Client: Which surface of the target, a Polya polymerase from unclassified bacteria, does this 90-residue minibinder cover?

Consultant: It covers the exposed edge of the target's first strand, a neighbouring helix and the tail beyond it. Nothing here is measured in a lab: the structures are predicted, and each effect is judged by a computed score for the interface.

Client: The target sequence is: MYKVNIRTIKNTDKFIQMVKNSSGSVFLEMPDETLCDLKQNTAALQMLRMINPGELWLDLFLTDAQDSYNFMAYMVGAGA

The starting binder is: MVIEMSARRLEGGVELTIRFPPEIRDLDKIKAFVKEHIEEFTKKIKSDEDVKEIYMGPGLELKVSRTRYIPEKDETIVELIFKLEPKKNN

This is the structural model for those sequences.
């Protein structure tokens, strides 16, 4: 299992697309420390559109290392 | 067992941080994972269309590799700093 810290989401549409197209599972750690499967919970995924960029700290738990490389690249490019 | 990863944009570069949990103490395994991570991250960055628009190509160059052990949590942290120059808008 891999944990990735997402610090900004400037291109929310690309972030959502990456979650939908991921090879493994994408879990979001909720404030109560429970895990939300973003591929199975479309409402939670769409609520990410309401988050202000730059004030964000999301912890994602991933089951496929290839997905981690994609989210890391997002942090450098589209999400920066 | 969870390997934690983050990326941070720096002035003129990118910092990657990889935090290994207590279950992963073998330095050879840590080095192998880091090597694979550098290779795969570099591939993703060089082919990412948004990164190509923001930064000078072809250049993702590793400048710093530092490994630290944190006794209080029994964790090993690897920090990597890559040189990556933003495009000038002329």

How do they meet?

Consultant: Binder I3 and M5 pair with the target strand through backbone hydrogen bonds. The binder's first helix lies against target Y69, N70, A73 and V76, while binder D48 and D50 form salt bridges with target K14.

Client: What does the binder mutation K44A do?

Consultant: It is predicted to be tolerated. This first-helix lysine touches target Y69 and hydrogen-bonds to target N70. Alanine keeps only the Y69 contact, so that bond seems dispensable. The starting binder remains the working design.

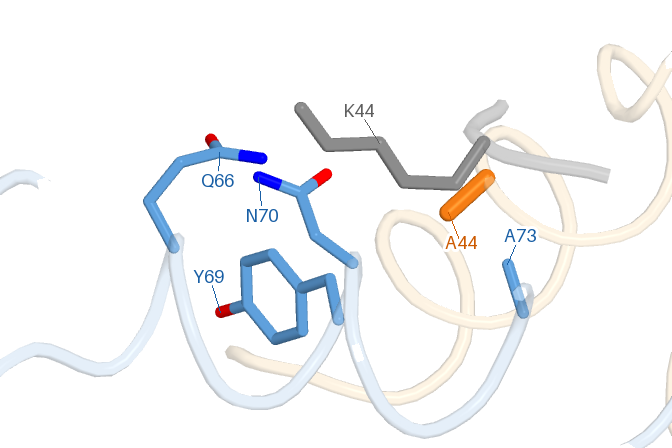
K44A near target Y69 and N70, with the old side chain gray, the new one orange and target residues blue. These views use one predicted model apiece and draw its polar contacts as dashes; the text goes by what most predictions agree on, which may be fewer bonds.

Client: And E36D, in the same helix?

Consultant: The score is essentially unchanged. Glutamate only grazes target Y69, and the shorter aspartate keeps the charge without any lasting contact, so there is probably little to lose. It is not adopted.

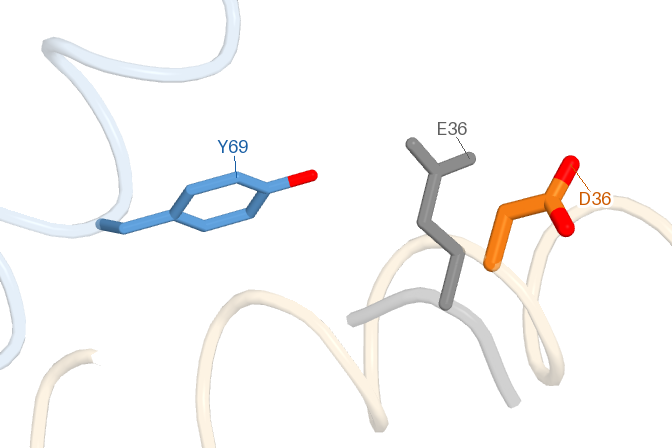
E36D beside target Y69.

Client: What about S6R, in the first strand?

Consultant: This variant is superior by the score. Serine simply rests against target N5, whereas arginine hydrogen-bonds to it and reaches target W57. A long side chain with a polar tip plausibly suits that pairing of amide and aromatic ring. S6R enters the working design.

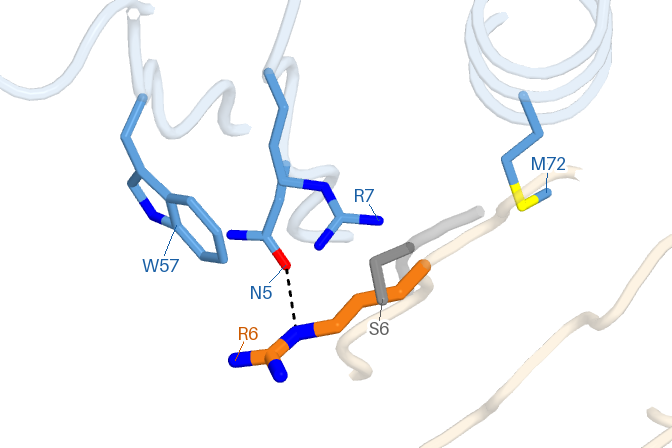
S6R with target N5, R7, W57 and M72.

Client: How does Y55V fare?

Consultant: It is predicted to be damaging. In the working design this loop tyrosine only brushes target V76, and valine makes no steady contact. Binder R9 also loses its hydrogen bond to the target G77 backbone, so the ring may help indirectly. Y55 stays.

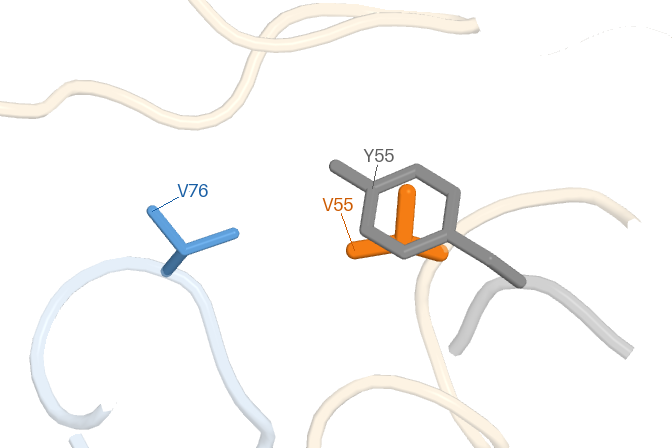
Y55V near target V76.

Client: What happens with I3L+E4Q+R9L+E40R?

Consultant: The variant is far inferior by the score. Binder L3 loses the backbone bond to target M1 and the contact with target Y2, and binder L9 cannot donate arginine's hydrogen bond to target G77. Binder Q4 gains a bond to target N5, and binder R40 still meets target Y69. Looser strand pairing may be responsible, but no mutation is isolated, and none is kept.

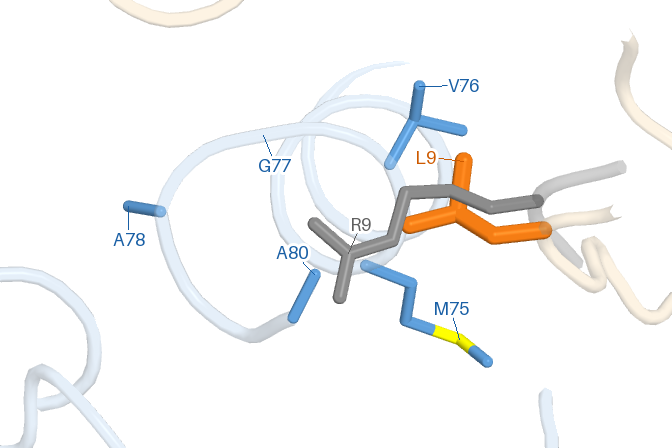
R9L beside target M75, V76, G77, A78 and A80.

Client: And I3A+F41H+E53I+I54A?

Consultant: That is predicted to be severely damaging, and the binder can no longer be placed reliably. In the working design, I3 touches target Y2, F41 covers target M72 and A73, and E53 and I54 meet target A78. Shrinking two isoleucines and making F41 polar could erode both interface and core, though that is inference. The set is dropped.

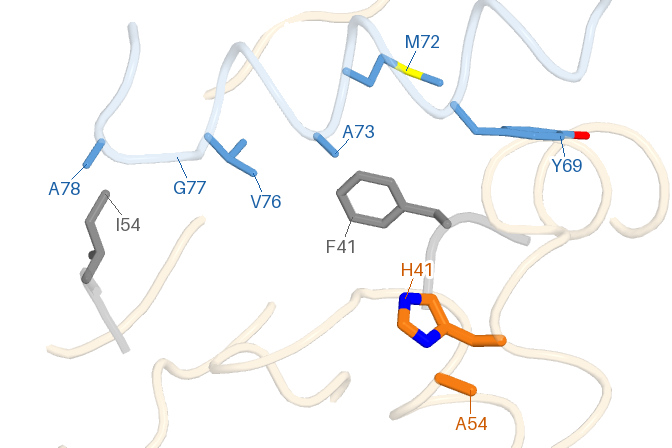
F41H and I54A laid onto the earlier design's pose, near target Y69, M72, A73, V76, G77 and A78.

Client: What of I3V+E4K+M5E+R9K?

Consultant: It is inferior by the score and goes no further. The strand's backbone bonds survive, but binder V3 and E5 both lose target Y2, and E5 puts a charge against nonpolar target M72. Binder K4 sits near the like-charged target K3, while binder K9 still bonds to the tail. Several of these changes could share the blame.

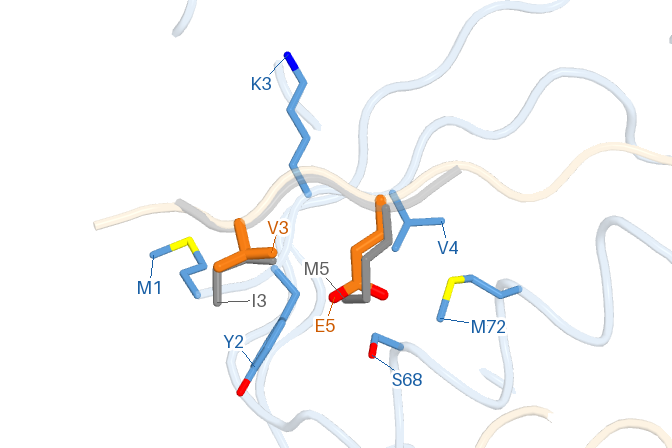
M5E and I3V with target M1, Y2, K3, V4, S68 and M72.

Client: What does E4D do alone?

Consultant: The prediction is that it is damaging, even though aspartate forms a salt bridge with target K3, which glutamate merely lies against. Aspartate is generally less suited to strands, which may outweigh the charge pair. E4 stays.

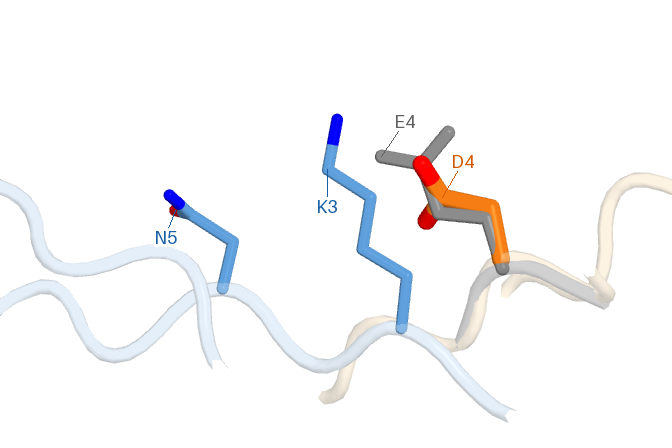
E4D with target K3 and N5.

Client: And E4G?

Consultant: By the score it is greatly inferior, with no dependable binding arrangement. Glycine removes the side chain that meets target K3 and adds flexibility between two residues that pair with the target. As with aspartate, a less stable strand is a plausible cause. It is discarded.

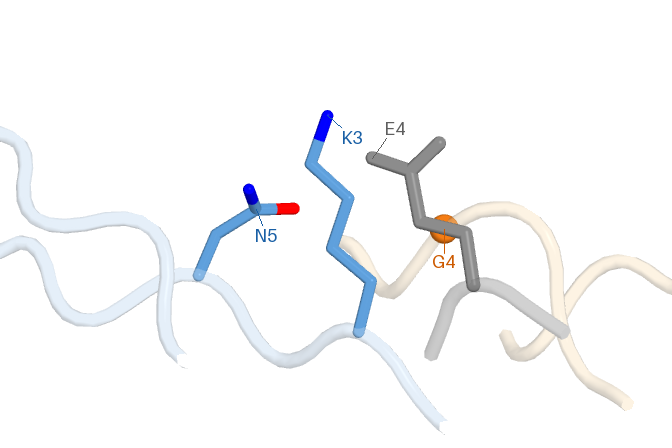
E4G laid onto the earlier design's pose, beside target K3 and N5.

Client: How about E36M?

Consultant: It is predicted to be damaging, so E36 remains. Methionine skims target Y69 just as glutamate does, leaving the result unexplained locally. Farther away, binder R9 and D50 lose hydrogen bonds to the target's tail.

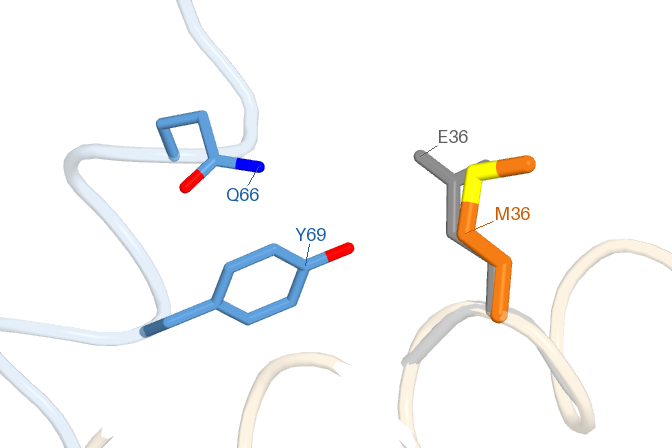
E36M near target Q66 and Y69.

Client: What comes of M5E+E40D+K44Q+Y55R?

Consultant: This one is markedly inferior by the score and is set aside. Binder E5 gains a hydrogen bond to target S68 but again loses target Y2. Binder D40 and Q44 preserve their helix contacts, while binder R55 leaves target V76. A charge at position 5 and the missing tyrosine are both suspects, though neither is separated out here.

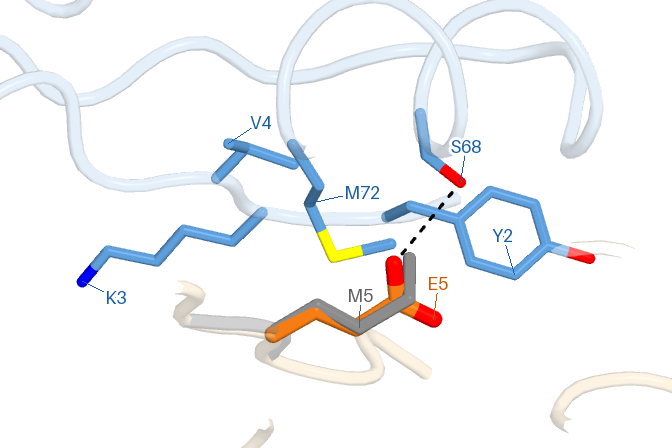
M5E among target Y2, K3, V4, S68 and M72.

Client: And M1F+F41W+K44N+D50I?

Consultant: Together they are predicted to be damaging. Binder F1 adds a backbone bond to target M1, binder W41 trades target A73 for Y69, and binder N44 loses target N70. Binder I50 gives up the salt bridge to target K14 and the hydrogen bonds to target A78 and G79. That polar loss may matter, but is not isolated. The working design stands.

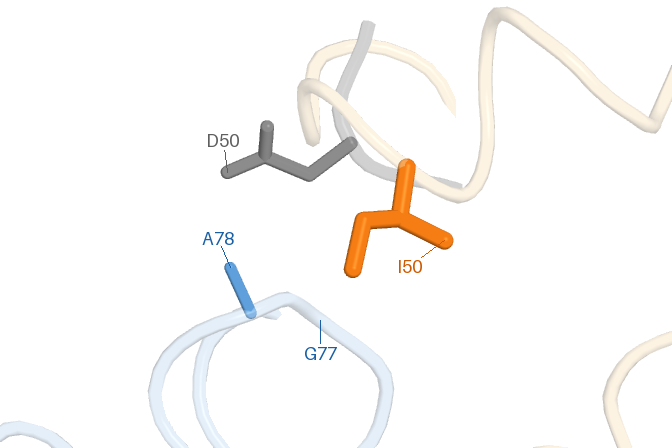
D50I near target G77 and A78, with the old binder laid onto the new pose.

Client: What about R9K by itself?

Consultant: It is predicted to be tolerated. Lysine retains the contact with target V76 and the bond to the target G77 backbone, adding another to target A80. Either basic side chain seems able to serve the tail's carbonyls. With no clear gain, R9 stays.

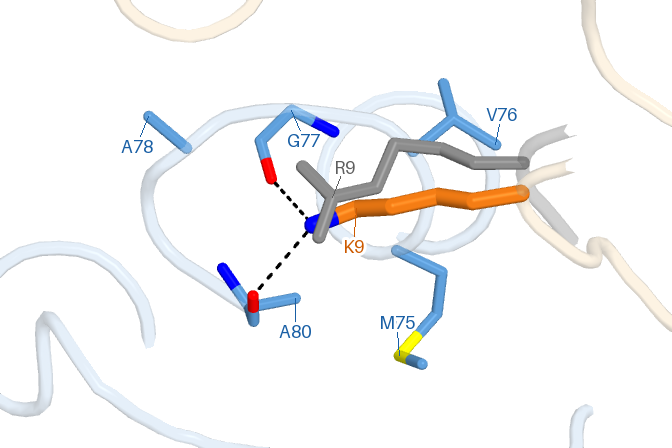
R9K with target M75, V76, G77, A78 and A80.

Client: And R6M?

Consultant: The variant is inferior by the score. Methionine is long but lacks a hydrogen-bond donor, so the bond to target N5 goes, along with the target W57 contact. Only faint contacts with target N5 and M72 remain, suggesting that length alone is insufficient. R6 is retained.

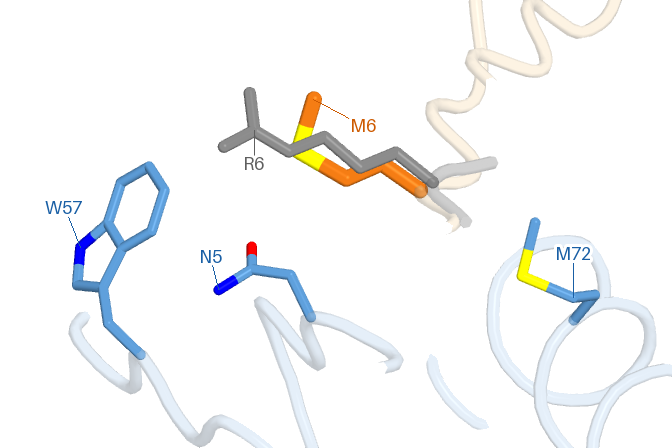
R6M near target N5, W57 and M72.

Client: How does D50E, in the second helix, compare?

Consultant: It is predicted to be damaging. Glutamate keeps the salt bridge to target K14, but the hydrogen bonds to the backbone of target A78 and G79 disappear. Aspartate's shorter reach apparently fits the tail better, so it stays.

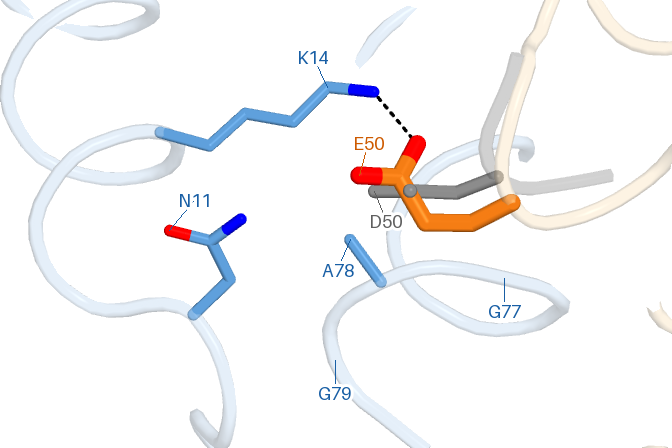
D50E with target N11, K14, G77, A78 and G79.

Client: What does K44S do?

Consultant: It is about level by the score. Serine still touches target Y69 and hydrogen-bonds to target N70. Like alanine, it suggests that this position needs neither length nor charge. The working design keeps K44.

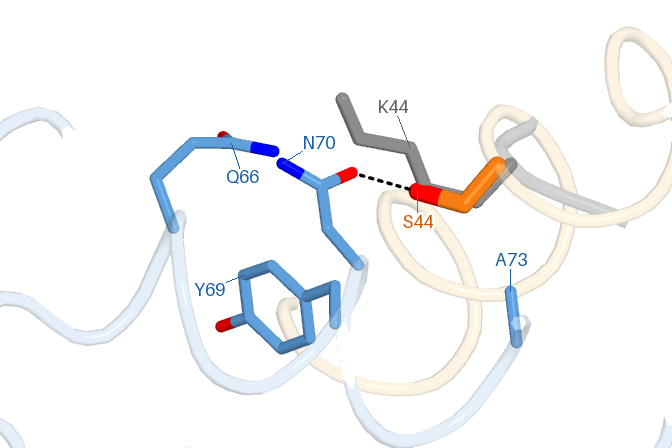
K44S near target Q66, Y69, N70 and A73.

Client: And E4T+A7F+E36T+I54Y?

Consultant: That combination is inferior by the score and is not kept. Binder F7 shifts from target M72 to M75 and V76, and binder Y54 from target G77 and A78 to A80. The threonines change little locally, but binder R9 loses its hold on target V76 and G77. The two rings may crowd the helix end.

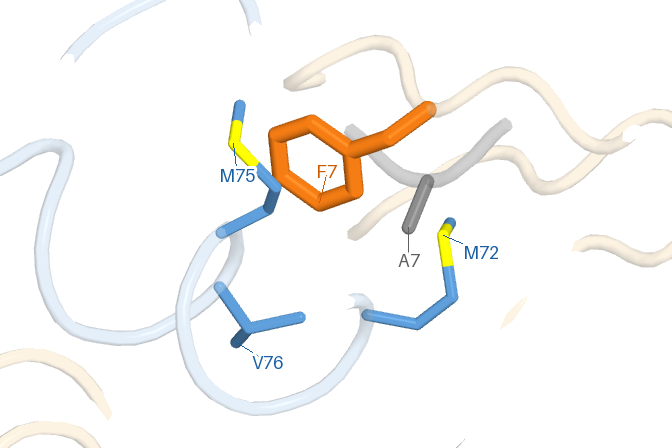
A7F beside target M72, M75 and V76.

Client: What about R8F+E36Q+E40R+F41T?

Consultant: The set is predicted to be damaging, so it is left out. Binder F8 meets target R7, binder Q36 meets target Y69, and binder R40 bonds to target N70. However, binder T41 touches target V76 instead of M72 and A73. Losing aromatic cover there may outweigh the additions, although no single cause is established.

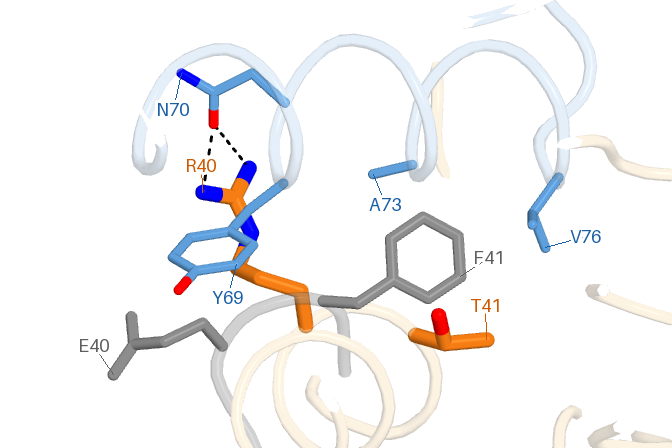
E40R and F41T near target Y69, N70, A73 and V76, with the old binder laid onto the new pose.

Client: And M5F+R6N+E40P+S47A?

Consultant: This variant is predicted to be advantageous and becomes the working design. Binder F5 keeps methionine's contacts with target Y2, S68 and M72, perhaps filling that space more snugly. Binder N6 loses target W57 but bonds to the target N5 backbone, and binder A7 gains a backbone bond to target R7. Binder P40 still touches target Y69, while binder A47 has no lasting contact. The credit belongs to the set as a whole.

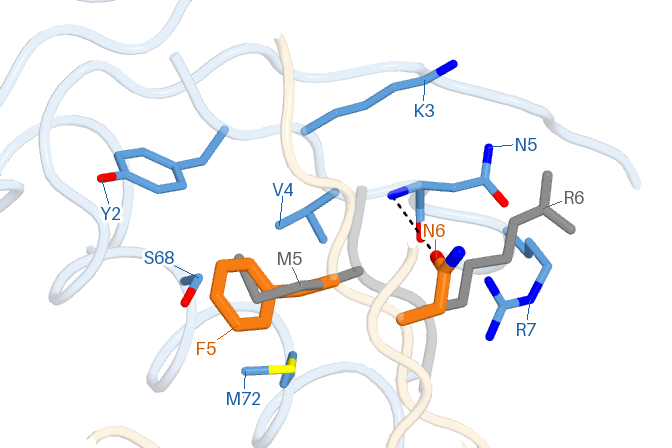
M5F and R6N with target Y2, K3, V4, N5, R7, S68 and M72.

Client: Which design is best overall?

Consultant: That one, which carries M5F+S6N+E40P+S47A relative to the start. It is superior to the starting binder by the score, and its interface is confidently predicted.

Its sequence is: MVIEFNARRLEGGVELTIRFPPEIRDLDKIKAFVKEHIEPFTKKIKADEDVKEIYMGPGLELKVSRTRYIPEKDETIVELIFKLEPKKNN

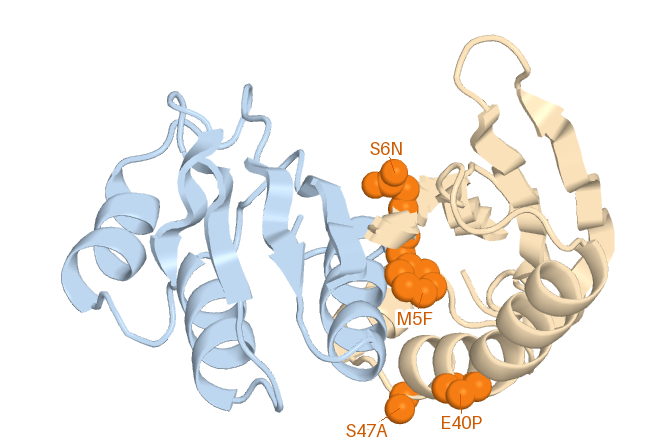
The final complex, with the target pale blue, the binder pale orange and side chains that differ from the start as orange spheres.

Client: So what does this target want from a binder?

Consultant: The predictions favor a first strand paired with the target's edge. That means isoleucine at binder position 3, glutamate at 4, a large nonpolar side chain at 5 against target Y2 and M72, and a hydrogen-bonding one at 6 for target N5. Binder F41 covers the target helix, arginine or lysine at 9 meets the tail, and aspartate at 50 engages both the tail and target K14. Binder position 44 accepts small residues.

They disfavor glycine or aspartate at binder position 4, methionine at 6 or 36, glutamate at 50 and valine at 55. A charge at 5 or a polar residue at 41 also looks unwise, though that evidence comes only from combined mutations.